# Variants of a minibinder against a gammaproteobacterial protein

The target is a phospholipase/carboxylesterase/thioesterase domain-containing protein from Gammaproteobacteria.

Target sequence: MFDAVYVEPKKAANAVVIWLHGLGADGHDFEPVIPHLKLVDDLNVRFIFPHAPVQPVTCNNNIAMRSWYDILELSEIRKINEQDLIQTSKTINQLIEQQIHNGIPPKKVLLVGFSQGGAVALHTGLRFPSPLAGILALSTYMPREDSLKNEASDANKDIVIHMAHGDNDDMVTPRASKKTFNDLKTHQYNVSYNQYPMGHELCLKEIRDIGNWINELLS

Starting binder sequence: LSGGVYLPGAASHAALAPIRIRVEMKKAKTEEDARKFADRQDRALRRYLPEEADEIRRKIFELFRESKEKLIEYLIEVAKRAFEEARK

Each effect reflects how a predicted interface is rated, so structures and outcomes alike are computed, not measured.

1. R87N, near the end of the binder's fourth helix, ranks lower than the starting design. Arg87 has no lasting contact with the target, and the Asn87 variant cannot be placed on the target reliably. The edit removes a positive charge and shortens the side chain, but the contacts do not explain the drop. Arg87 stays.

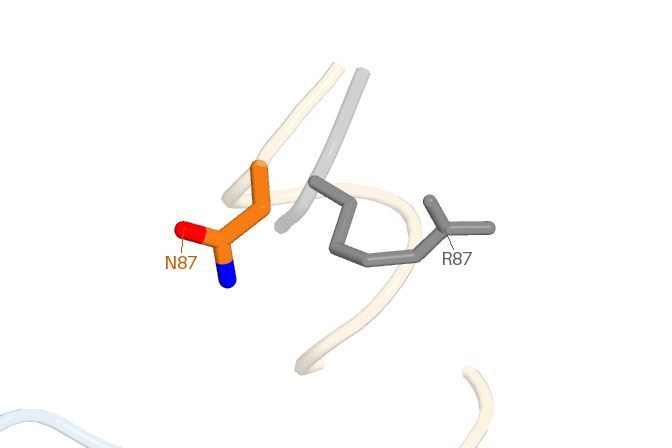
R87N, with the old side chain in gray and the new one in orange; target residues, blue in the close-ups, are too distant to appear here. The close-ups each come from a single predicted structure, whose polar contacts are dashed; the discussion ignores those that don't recur across predictions.

2. Y6A, in the binder's N-terminal loop, ranks far lower and is dropped. Tyr6 lays its ring against target Phe30 and Val33, hydrogen-bonds to the backbone of target Asp29, and pairs its own backbone with that of target Leu202. With alanine, the binder's placement becomes uncertain. A methyl group replaces neither the ring nor the hydroxyl, which suggests that the tyrosine side chain anchors this loop.

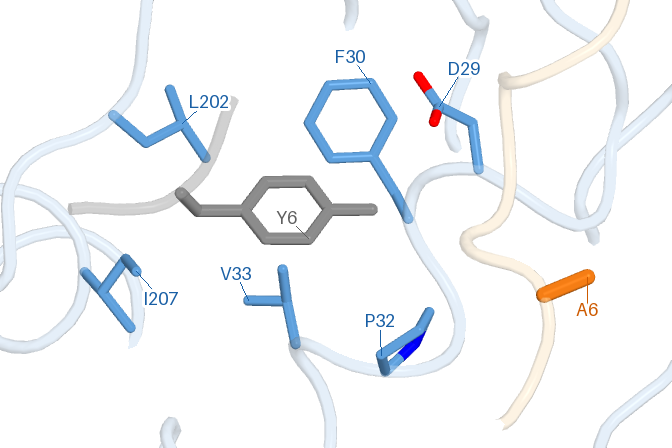
Y6A, laid onto the earlier design's pose, with target Asp29, Phe30, Val33 and Leu202.

3. With G9H, further along the same loop, the design ranks lower. The backbone of Gly9 hydrogen-bonds to target Asp29, whereas the histidine variant yields no dependable model of the complex. Glycine may allow a close approach or a backbone turn that a bulky side chain hinders. Gly9 is retained.

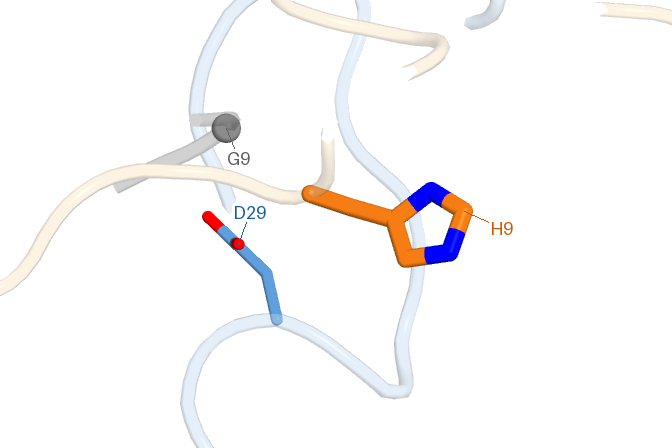
G9H beside target Asp29.

4. L7D ranks far below the running best, still the starting design. Leu7, also in the loop, rests against target Glu201, and the Asp7 variant has no well-defined position on the target. Repulsion is a plausible cause, since the edit puts a carboxylate where a nonpolar side chain meets an acidic one. Leu7 stays.

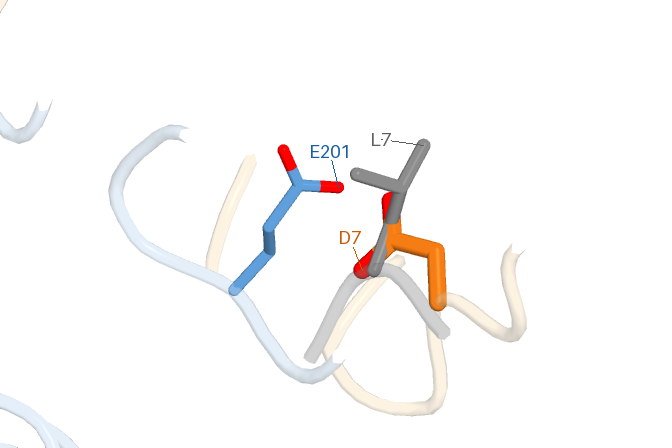
L7D beside target Glu201.

5. A17N, just before the binder's first helix, ranks higher and becomes the running best. Ala17 touches target Met65, while Asn17 keeps that contact and also reaches target Asn60. Elsewhere, binder Ala14 meets target Ala25, binder Arg20 meets target Met171, and binder Arg87 hydrogen-bonds to the backbone of target Ala64. Binder Pro18, Ile19 and Phe83 lose touch with target Asn61, Leu23 and Ala64, respectively. The longer, polar side chain probably suits this asparagine-bearing target loop, though the wider rearrangement may contribute.

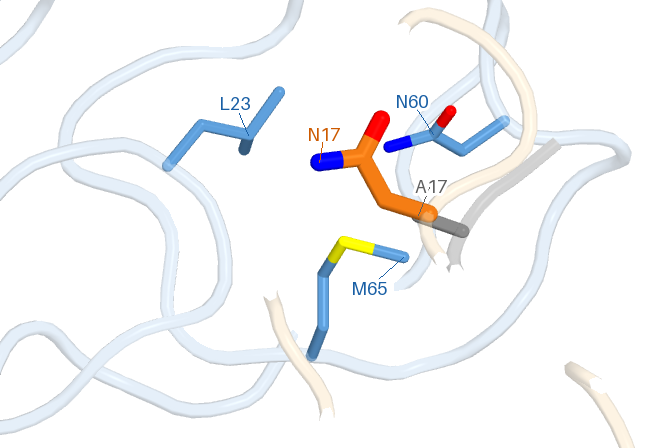
A17N with target Leu23, Asn60 and Met65.

6. L1F and R22M together rank lower, and neither is carried forward. At the binder's N-terminus, Phe1 lies against target His36, Leu204 and Ile207, just as Leu1 does. In the first helix, Arg22 hydrogen-bonds to target Asn61 and the backbone of target Cys59, while Met22 makes no persistent contact. Binder Ala14 gains a backbone hydrogen bond with target Gly24, but binder Ile76 leaves target Asn61 and binder Arg87 loses its bond to target Ala64. Removing the hydrogen-bond donors of Arg22 seems the likelier cause, although the edits are not tested separately.

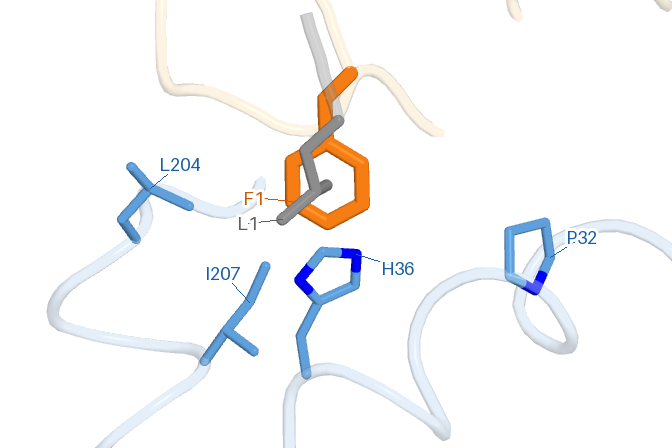
L1F with target Pro32, His36, Leu204 and Ile207.

7. L1V leaves the ranking essentially unchanged. The shorter valine still touches target His36 and Ile207 but no longer reaches target Leu204. That contact appears dispensable, at least while a nonpolar side chain covers the rest of the patch. The running best keeps Leu1.

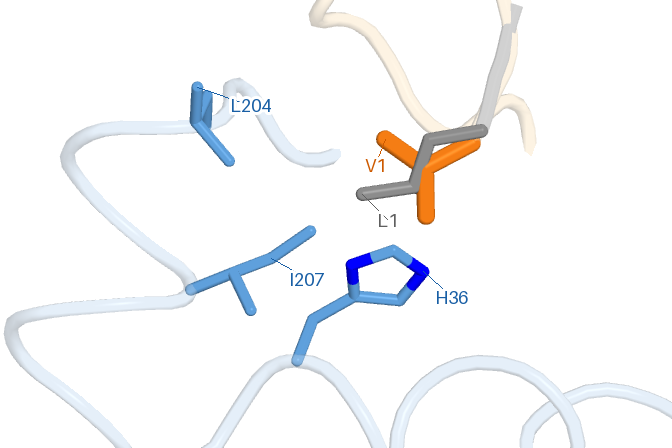
L1V with target His36, Leu204 and Ile207.

8. V5F ranks about level with the running best. In the binder's loop, Val5 only grazes target Glu201 and Leu202, whereas Phe5 settles against target Met198, Glu201 and Cys203. The ring's broader contact brings no clear predicted benefit, for reasons the contacts leave open, and Val5 remains.

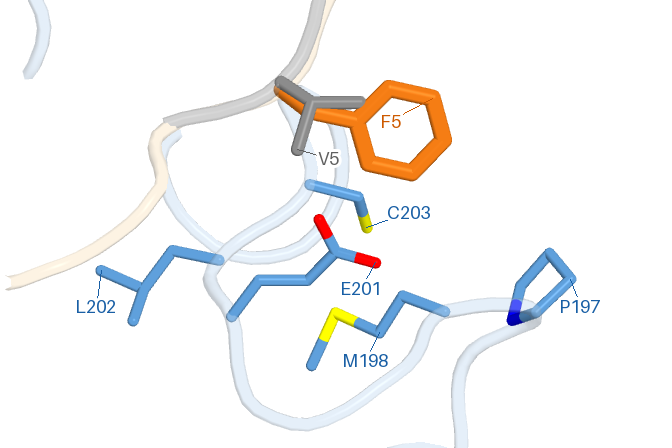
V5F with target Met198, Glu201, Leu202 and Cys203.

9. A14S makes no appreciable difference to the rank. Alanine and serine both sit against target Gly24 and Ala25 from this loop position, and the added hydroxyl forms no new hydrogen bond with the target. Either small side chain seems to fit, and Ala14 is kept.

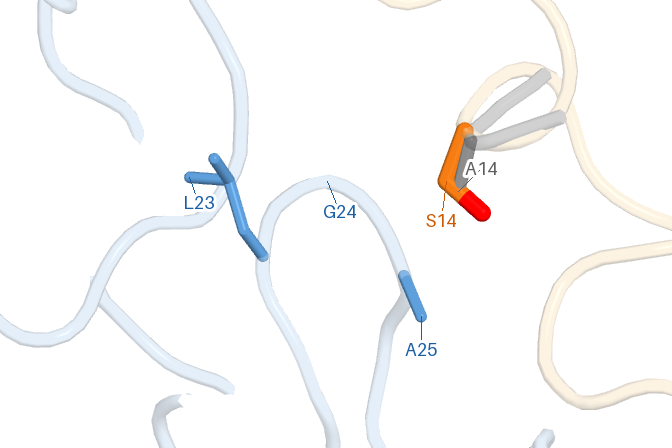
A14S with target Leu23, Gly24 and Ala25.

10. I19S, early in the first helix, ranks higher and joins A17N in the running best. Ile19 contacts target Cys59, Asn60 and Leu74, and its backbone hydrogen-bonds to Asn60. Ser19 keeps that bond and the Leu74 contact, and adds a side-chain hydrogen bond to Asn60. A small hydroxyl-bearing residue apparently matches the target's amide better than a branched hydrocarbon does, even at the cost of some packing.

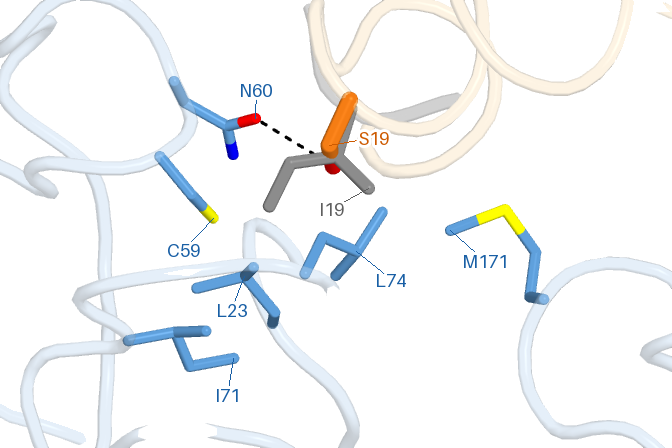
I19S with target Cys59, Asn60, Leu74 and Met171.

11. S19F, at the same position, ranks lower. Phe19 retains the backbone bond to target Asn60 and leans on target Leu74 and Met171, but it cannot make serine's side-chain hydrogen bond. Binder Phe83 also loses a contact with target Gly24. With both isoleucine and phenylalanine behind serine, this site seems to favor small size, hydrogen bonding or both over hydrophobic bulk. Ser19 stays.

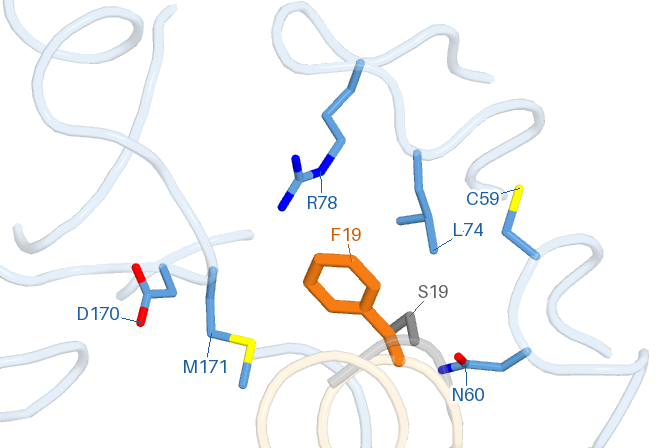
S19F with target Asn60, Leu74 and Met171.

12. Combining L7E and I76N lowers the rank, and both are set aside. In the running best, Leu7 has no consistent target contact, while Glu7 brings a negative charge close to target Glu201. In the fourth helix, Ile76 rests on target Asn61, but Asn76 only skims that residue and target Ile63. Binder Asn17 gains a hydrogen bond to target Asn60, and binder Arg22 loses its bond to target Asn61. Charge repulsion would agree with step 4, but the looser contact at position 76 could also be responsible.

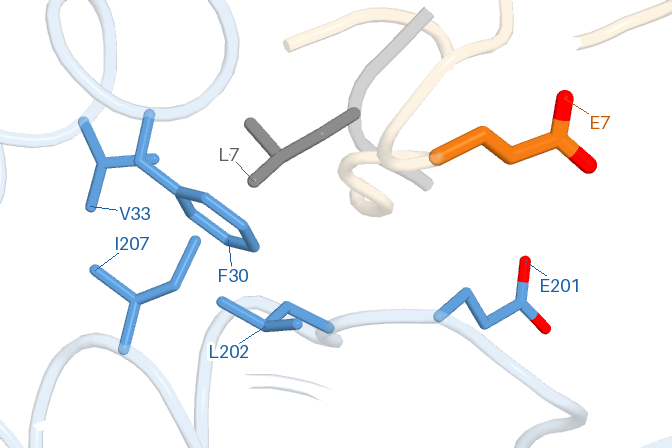
L7E with target Phe30, Glu201 and Leu202.

13. H13P and R87N together rank higher, and both enter the running best. In the binder's loop, His13 brushes target Gly24, Ala25 and Asp26, and Pro13 brushes only Gly24. Arg87 by now touches target Val54 and hydrogen-bonds to the backbone of target Ala64, and Asn87 does the same. The gains lie elsewhere: binder Pro18 regains target Asn61, and binder Ser19 hydrogen-bonds to the backbone of target Cys59. Proline may stiffen the approach to the first helix, but neither edit can be credited alone. R87N by itself ranks lower in step 1, though on a different background, where Arg87 does not engage the target.

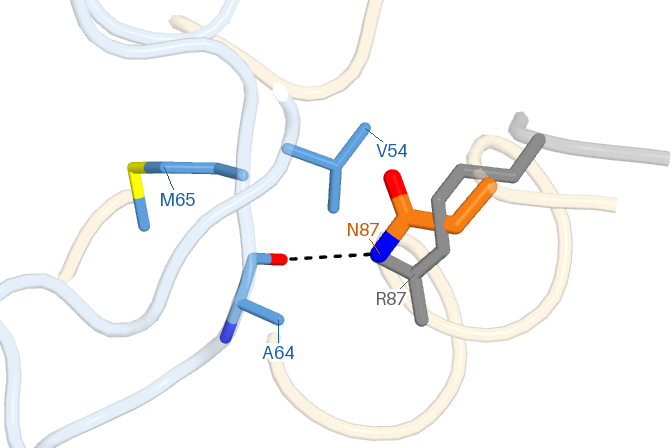
R87N with target Val54, Ala64 and Met65.

14. P18L, at the start of the first helix, ranks far lower. Leu18 touches target Asn60, Asn61 and Ile63 as Pro18 does, and even adds a backbone hydrogen bond to Asn60. Around it, however, binder Asn17 loses target Asn60, binder Ser19 loses its bond to target Cys59, and binder Ile76 loses target Asn61. Proline's ring restricts the backbone and suits the first turn of a helix, so it probably holds its neighbors in position. Pro18 is retained.

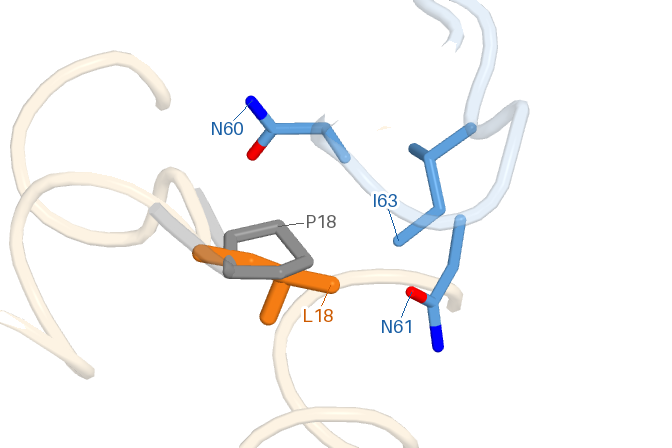
P18L with target Asn60, Asn61 and Ile63.

15. With F83W, in the fourth helix, the design ranks lower. Both rings contact target Gly24, Ile63 and Met65. With tryptophan, though, binder Ala14 parts from target Ala25, binder Ser19 loses its bond to target Cys59, and binder Ile76 parts from target Asn61. The larger indole may nudge the surrounding interface out of place without finding a new partner. Phe83 stays.

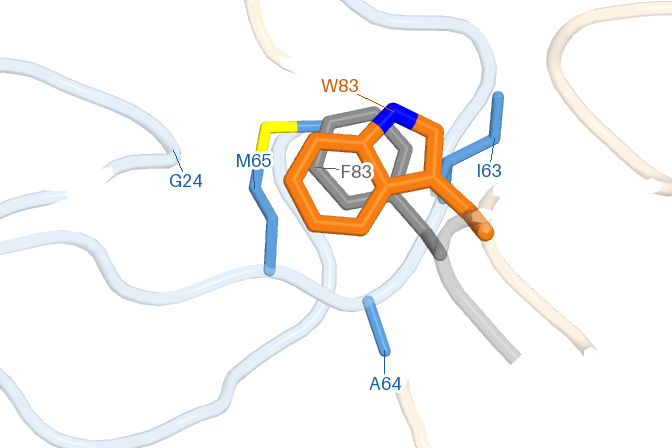
F83W with target Gly24, Ile63, Ala64 and Met65.

16. K27H ranks about the same as the running best. From the first helix, Lys27 lies against target Asp170 and forms a salt bridge with it. His27, shorter and mostly uncharged at neutral pH, keeps the contact without the bridge, suggesting that the ion pair adds little to predicted binding. The edit is not adopted.

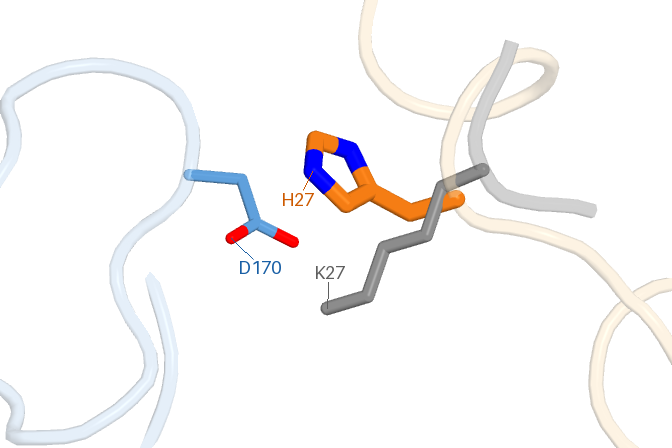
K27H beside target Asp170.

The best design overall comes from step 13 and carries H13P, A17N, I19S and R87N. It ranks far higher than the start, and its interface is predicted with confidence.

Final binder sequence: LSGGVYLPGAASPAALNPSRIRVEMKKAKTEEDARKFADRQDRALRRYLPEEADEIRRKIFELFRESKEKLIEYLIEVAKRAFEEANK

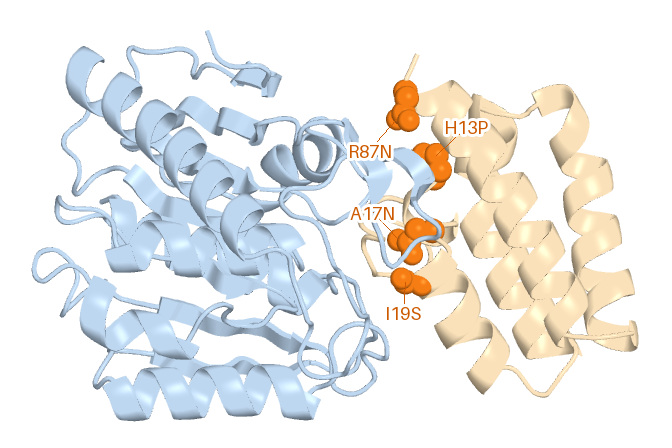
The final complex, with the target in pale blue, the binder in pale orange and the side chains that differ from the start as orange spheres.

Against this target, the predictions favor a binder that holds two regions. In the first, the binder's N-terminal loop pairs the backbones of Gly4 and Tyr6 with target Leu204 and Leu202. Tyrosine at position 6 appears central, offering a ring to target Phe30 and Val33 and a hydrogen bond to target Asp29. Glycine is favored over histidine at position 9, and leucine over an acidic residue at position 7, near target Glu201.

The second region is the target stretch from Cys59 to Met65. Here the predictions favor an amide at binder position 17, a rigid proline at 18, a small hydrogen-bonding serine at 19, and phenylalanine over tryptophan at 83. Binder Arg22 and Ile76, both facing target Asn61, seem worth keeping, although the evidence comes from paired edits. Binder Pro13 and Asn87 are likewise supported only as a pair.

There is latitude at the binder's positions 1, 5, 14 and 27, where valine, phenylalanine, serine and histidine, respectively, leave the rank about where it is. The predictions argue against removing the Tyr6 ring, bringing negative charge near target Glu201, and adding bulk at binder positions 9, 18, 19 or 83, even where the larger residue keeps its own contacts.